# Substitutions in a minibinder against a bacterial cupin

The target is a bacterial Cupin 2 conserved barrel domain protein.

Target sequence: MAVKEMKKIPVQPVSVGKGAFIQILIGAEEAPHFFMRRFIIEPKGHIPKHTNTVEHEQLVLRGKGRIGIGDEIFTVKKDDVLFIPANMPHWYENIGDEPFEFLCLIPNKEDKMQLLD

Starting minibinder sequence: NKRKERLIKQMKEMIANIKIAIKQIKEAAQEVKESKQAVKKSKASGSEKQIKADTKDFITTVGALSRMITILAGQIEDLIEVYEKLN

Structure prediction before any mutation:
């Protein structure tokens, strides 16, 4: 089906985070070139510092976050856009009292994730 | 039978995700307990401003726990559906 209701798409936890969840909106079964995913980080939640071998293009959908990208730290909110280069260290934390949600597009190619201290 | 093997592999992945969600729910439940204790402490000896802040934090932790439980319920419903295709 070309059109899907987001609320009917399964939500899964992100194993390396706290209060963090991922939803594959458009994945490998449908998309030849890039995947569309939604991340949800609950209040007091986070995704720890890591790198990925693919770049990320992200749009904040809801809430407030604090984001590390390389050596810089940003506060982001709804409608902010983020670009994270391949192999750039990054981390996310929810600094608000509602879910921090962002859309994430990545290319359809091998991605190796590495946790950092 | 390849169909059966595919369903079993799918169920194993779903179970692994459920275990992770349960761990996160246990952590969220602990945060509810801690934020409830903070409200009790601020009511005993804190300012009105501190009481309001701690109460808001408690409500926030309960909301997060509630949303995580809803996610787990969906994961379990999905697992049951796949299991029923196997049998």
């Amino acid at each position: 089906m070309a059109v899907k209701e987001m609320k009917k798409i399964p939500v899964q936890p992100v194993s390396v985070g706290k209060g963090a969840f991922i939803q594959i909106l458009i994945g490998a079964e449908e998309a030849p070139h890039f995947f569309m995913r939604r991340f949800i980080i609950e209040p007091k939640g986070h995704i720890p510092k890591h790198t990925n071998t693919v770049e990320h293009e992200q749009l904040v959908l809801r809430g407030k976050g604090r984001i590390g990208i390389g050596d810089e730290i940003f506060t982001v909110k709804k409608d902010d856009v983020l670009f994270i280069p391949a192999n750039m260290p990054h981390w996310y934390e929810n600094i608000g009292d509602e879910p921090f949600e962002f859309l994430c597009l990545i290319p359809n190619k091998e991605d190796k994730m590495q946790l950092l201290d | 039978n390849k169909r059966k093997e595919r369903l079993i592999k799918q169920m194993k992945e779903m179970i692994a995700n459920i275990k992770i969600a349960i761990k996160q729910i246990k952590e969220a439940a602990q945060e509810v307990k801690e934020s409830k204790q903070a409200v009790k402490k601020s009511k005993a000896s804190g300012s009105e401003k501190q009481i309001k802040a701690d109460t808001k934090d408690f409500i926030t932790t309960v909301g997060a726990l509630s949303r995580m439980i809803t996610i787990l319920a969906g994961q379990i419903e999905d697992l049951i559906e796949v299991y029923e295709k196997l049998n």

All structures and binding effects described here are computed, not measured.

## I20V

The I20V substitution in binder helix 1 is predicted to be tolerated, with essentially no change in binding. Valine rests against target P13 and S15 just as isoleucine does, suggesting that the smaller branched side chain covers this patch adequately. The starting design remains the current lead.

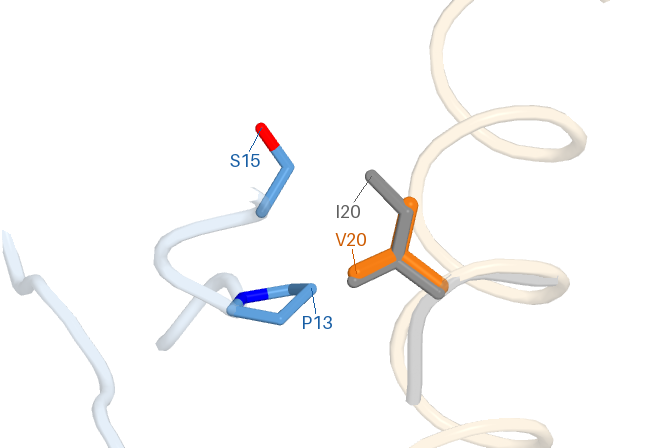
Binder I20V beside target P13 and S15, with the old side chain in gray, the new one in orange and target residues in blue. Dashes in these pictures mark polar contacts in a single prediction; the text follows the consensus of the predictions, so the two can differ.

## A64P

The A64P mutant is predicted to bind far worse than the current lead. A64, in binder helix 2, lies against target E42, and proline keeps that contact while also reaching target P43. Proline lacks the amide hydrogen used in helical hydrogen bonding, so strain in the helix may outweigh the added packing.

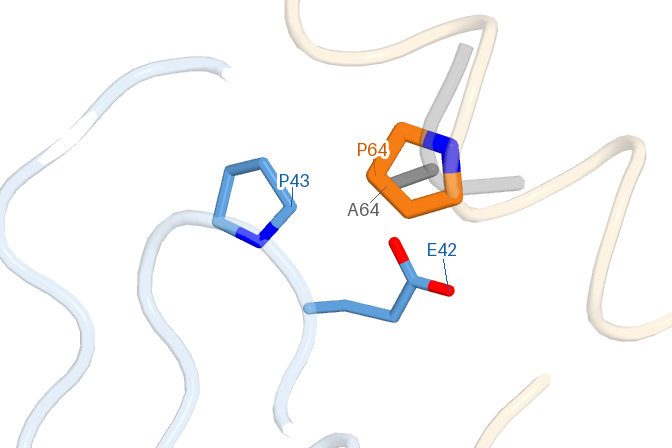
Binder A64P with target E42 and P43.

## T60H

T60H, also in helix 2, is strongly disfavored by the calculation. Threonine sits against target P43 and D97, whereas the histidine mutant cannot be placed reliably on the target. The ring may be too large for the space that threonine fills.

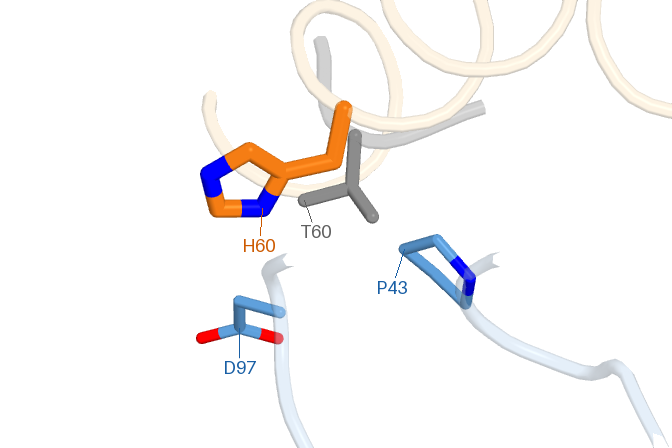
Binder T60H near target P43 and D97.

## D78M

D78M leaves predicted binding about the same. The helix 2 aspartate only grazes target P10, while methionine settles against it. This added nonpolar contact brings no evident benefit, and the substitution is not carried forward.

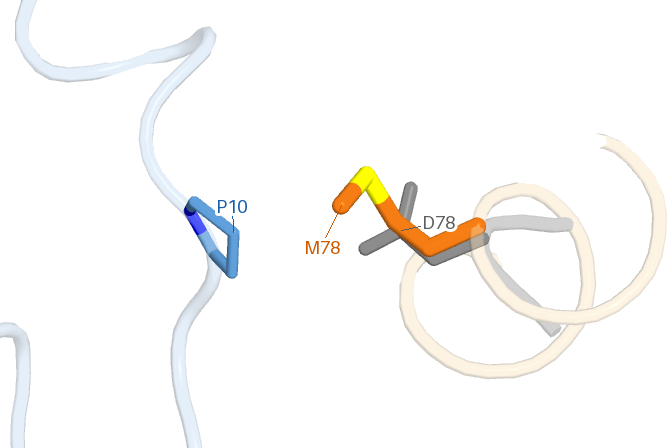
Binder D78M next to target P10.

## A64R

The A64R mutant is a much poorer predicted binder. Arginine extends beyond alanine's contact with target E42 to target P43 and K44, and hydrogen bonds to the P43 backbone. However, it also brings its positive charge close to target K18. Binder Q24 loses its hydrogen bond to the target G19 backbone, and binder M68 loses contact with target E42. Repulsion and crowding probably cost more than the new contacts return.

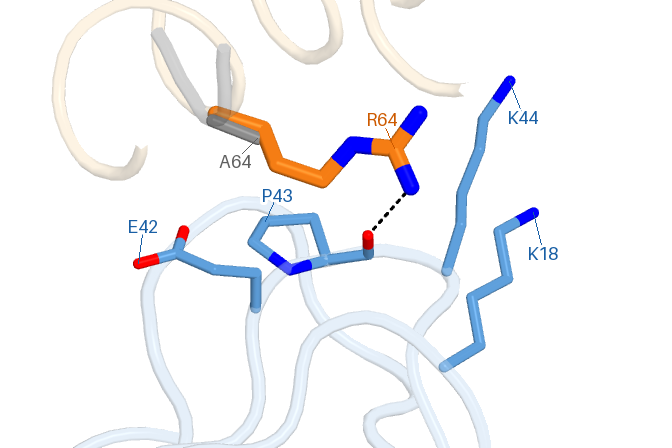
Binder A64R among target K18, E42, P43 and K44.

## A64Y

A64Y is predicted to be severely damaging. With tyrosine replacing the methyl group that meets target E42, the calculation finds no dependable bound arrangement. Together with the arginine result, this suggests little spare room at binder position 64.

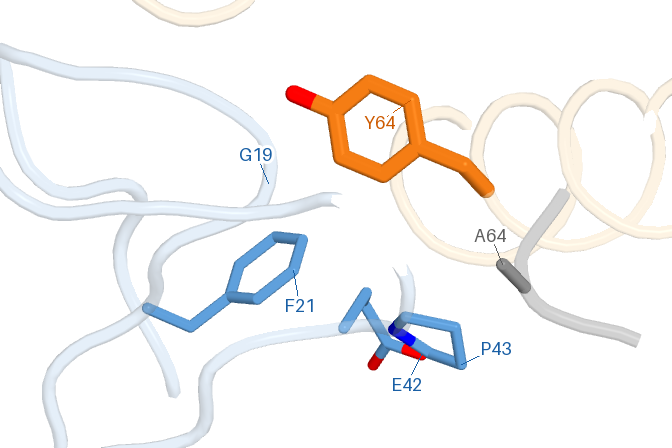
Binder A64Y with target G19, F21, E42 and P43.

## Q24Y

The Q24Y mutant is predicted to bind better. The original helix 1 glutamine hydrogen bonds to the backbone of target G19 and A20. Tyrosine instead bonds to the backbone of target V14 and V16, and lies against target P13 and the stretch from G17 through F21. Glycines leave the backbone of this loop accessible, which plausibly suits a flat ring tipped with a hydroxyl group. This mutant becomes the current lead.

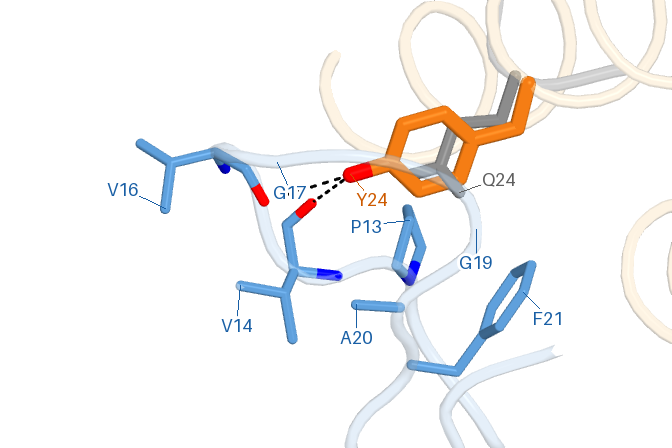
Binder Q24Y with target P13, V14, V16, G17, G19, A20 and F21.

## E27V

Adding E27V gives a mutant far inferior to the current lead by the score. The helix 1 glutamate makes only marginal contact with target K18, yet the valine mutant has no reliable placement. Direct contacts do not explain so large an effect. Lost long-range attraction to the lysine, or valine's lower helix propensity, may contribute.

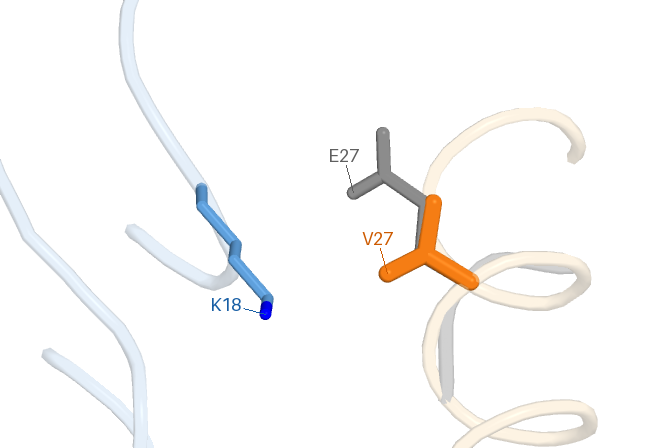
Binder E27V overlaid on the earlier design's pose, near target K18.

## I20V in the Q24Y background

With Y24 present, I20V is again neutral by the score. Either side chain meets target P13 and S15, so isoleucine's extra carbon appears dispensable. The current lead keeps I20.

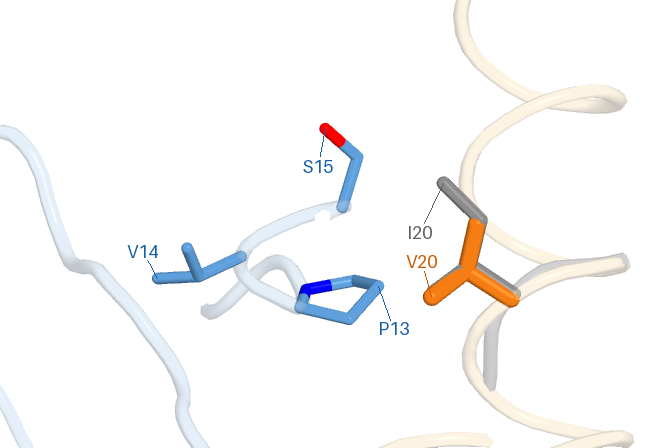
Binder I20V alongside target P13, V14 and S15.

## D57Y

The calculation strongly disfavors D57Y. The helix 2 aspartate forms a salt bridge with target K44, and no convincing complex emerges with tyrosine in its place. Either the missing charge or the added bulk could be responsible.

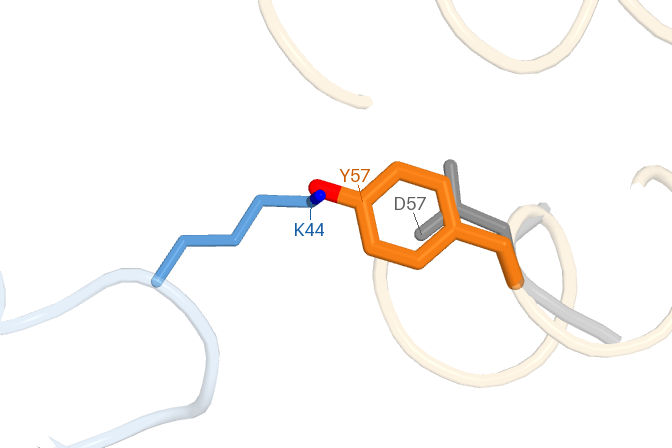
Binder D57Y superimposed on the earlier design's pose, beside target K44.

## M68E

M68E is predicted to bind much worse. Methionine, in helix 2, contacts target F21 and E42, whereas the glutamate mutant's position on the target is uncertain. A carboxylate is probably ill suited to a site between an aromatic ring and another negative charge.

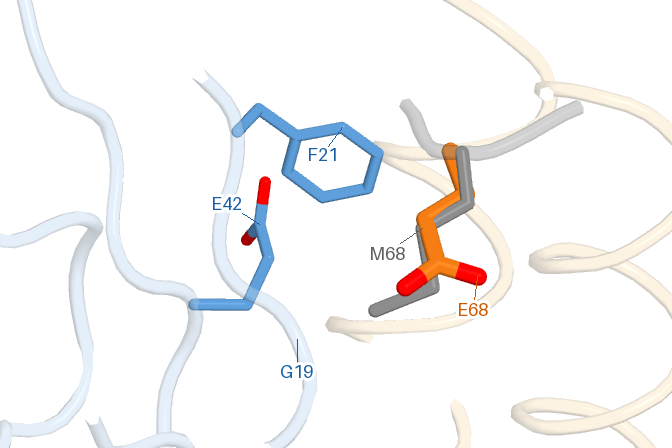
Binder M68E with target G19, F21 and E42.

## E31W

The E31W mutant is a poorer predicted binder. In the current lead, this helix 1 glutamate forms a salt bridge with target K18 and leans against target K44. Tryptophan retains the K44 contact but gives up the salt bridge, and binder Y24 loses its hydrogen bond to the target V16 backbone. Removing an acid between lysines is the likelier cause.

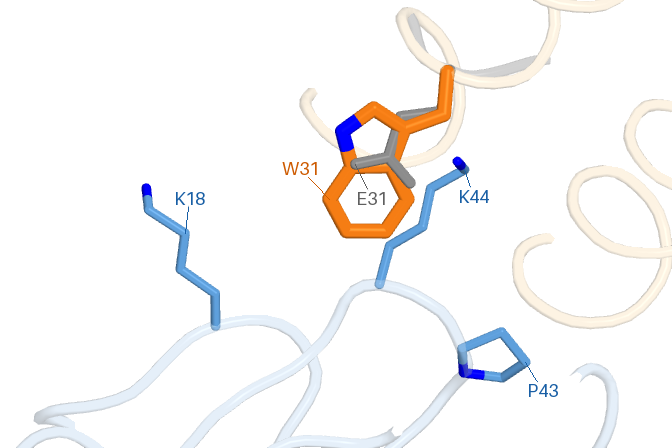
Binder E31W near target K18, P43 and K44.

## M68F

M68F is predicted to be highly damaging. Phenylalanine preserves methionine's contacts with target F21 and E42 and adds target G19. Elsewhere, binder Y24 loses its backbone hydrogen bond to target V16 and its contact with target G17, while binder E31 no longer rests on target K44. The rigid ring may disturb its neighbors' fit in a way that flexible methionine does not.

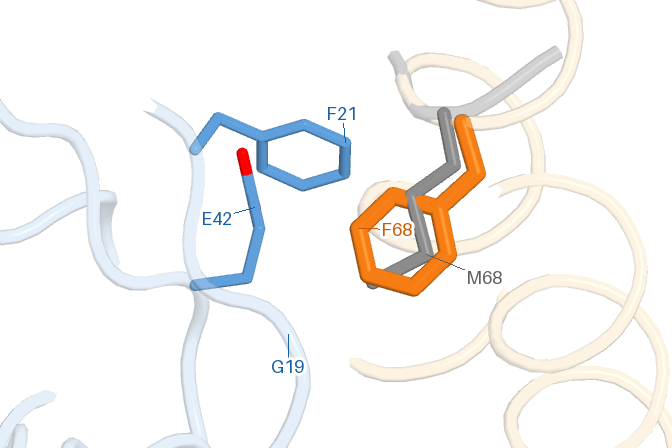
Binder M68F beside target G19, F21 and E42.

## M68A

M68A is predicted to be tolerated, performing about as well as the current lead. Alanine gives up methionine's contacts with target F21 and E42 and makes no lasting ones of its own. Binder Y24 gains contact with target E42, but loses its packing against target P13 and its bonds to the target V14 and V16 backbone.

Empty space at binder position 68 thus seems easier to accommodate than a negative charge or a ring. The result also suggests that losing the bond to target V16 cannot alone explain M68F or E31W. The current lead retains M68.

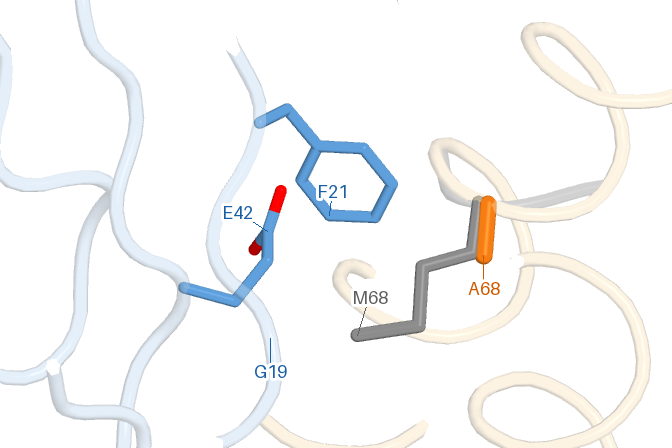
Binder M68A near target G19, F21 and E42.

## D57Q

The D57Q mutant is far inferior by the score. Glutamine cannot reproduce aspartate's salt bridge with target K44, and the modelled complex is unreliable. Because a neutral amide fails here as tyrosine does, the negative charge is probably what matters.

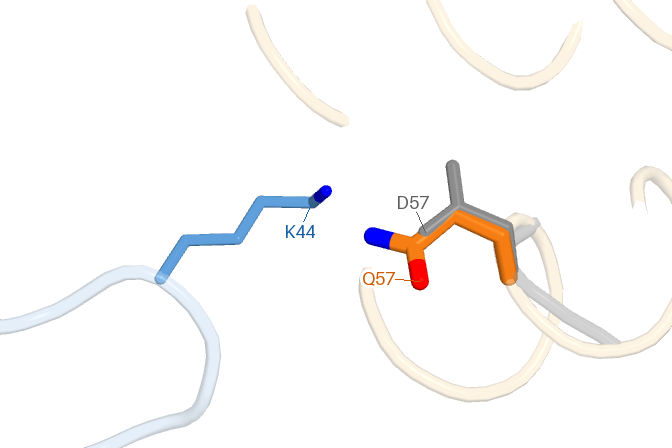
Binder D57Q laid onto the earlier design's pose, next to target K44.

## E31D

E31D is predicted to be advantageous. Aspartate keeps glutamate's salt bridge with target K18 and its packing against target K44, so the contacts do not account for the gain. One possibility is that the shorter side chain sacrifices less flexibility on binding. This mutant, carrying both Q24Y and E31D, becomes the current lead.

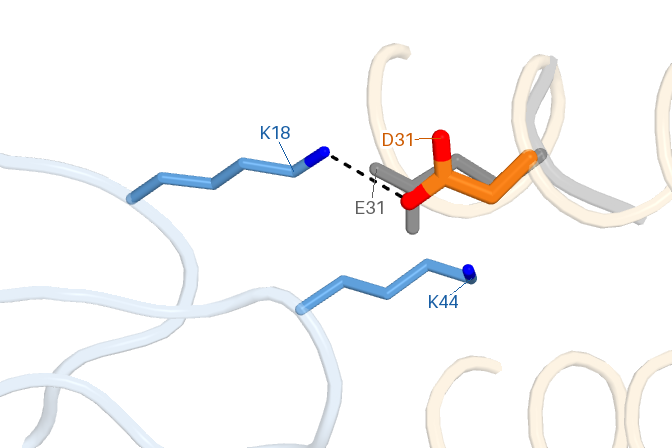
Binder E31D with target K18 and K44.

## R67M

R67M yields a far poorer predicted binder. The helix 2 arginine lies against target E42 and P99 and forms a salt bridge with E42, while the methionine mutant finds no well-defined binding position. A long nonpolar chain apparently cannot stand in for the charged one.

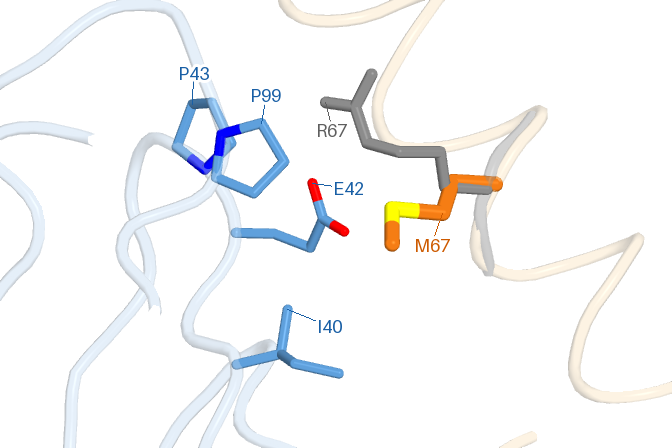
Binder R67M overlaid on the earlier design's pose, with target I40, E42, P43 and P99.

## A64M

A64M is heavily disfavored by the calculation. Methionine keeps alanine's contact with target E42 and adds target P43, but binder D31 no longer packs against target K44. Even a flexible, uncharged side chain seems too large for this site, and A64 stays.

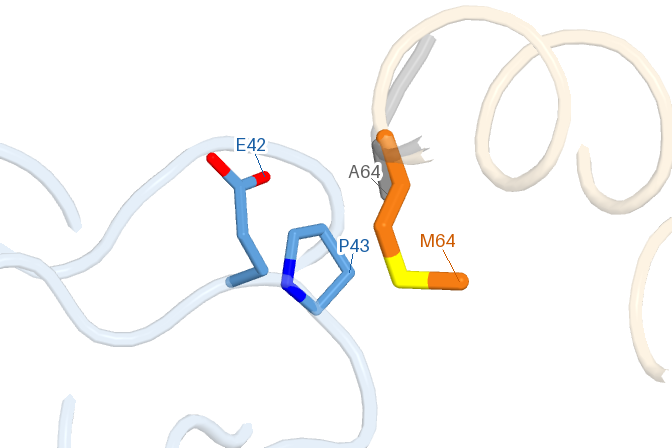
Binder A64M beside target E42 and P43.

## The Q24Y/E31D design

The best design overall combines Q24Y and E31D. It is predicted to bind far better than the starting minibinder, and its interface is modelled with confidence.

Final sequence: NKRKERLIKQMKEMIANIKIAIKYIKEAAQDVKESKQAVKKSKASGSEKQIKADTKDFITTVGALSRMITILAGQIEDLIEVYEKLN

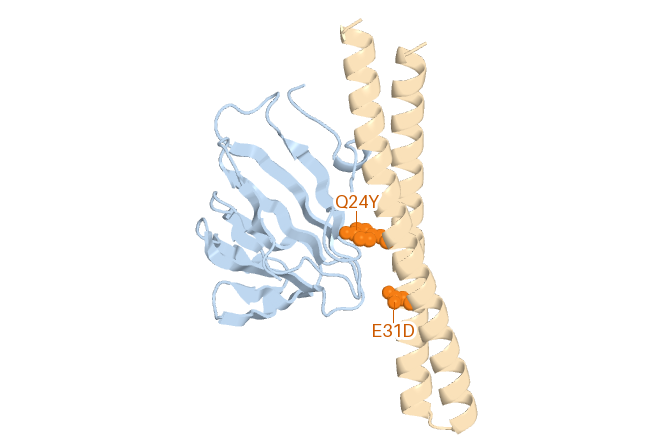
The final complex, with the target in pale blue, the binder in pale orange and the Q24Y and E31D side chains as orange spheres.

## What the predictions favor

On binder helix 1, the predictions favor tyrosine at position 24, where it covers the target's glycine-containing loop and hydrogen bonds to its backbone. Isoleucine and valine serve about equally at position 20. The charge pattern also appears important: binder E27, D31 and D57 face target K18 and K44, with aspartate preferred to glutamate at 31, and binder R67 pairs with target E42. Every uncharged replacement tried at these charged positions is predicted to bind worse.

On binder helix 2, the predictions favor compact side chains near target E42 and P43, namely threonine at 60 and especially alanine at 64. Position 68 accepts methionine or alanine. The calculation argues against histidine at 60, proline or bulky residues at 64, and glutamate or phenylalanine at 68, even where the new side chain touches more of the target.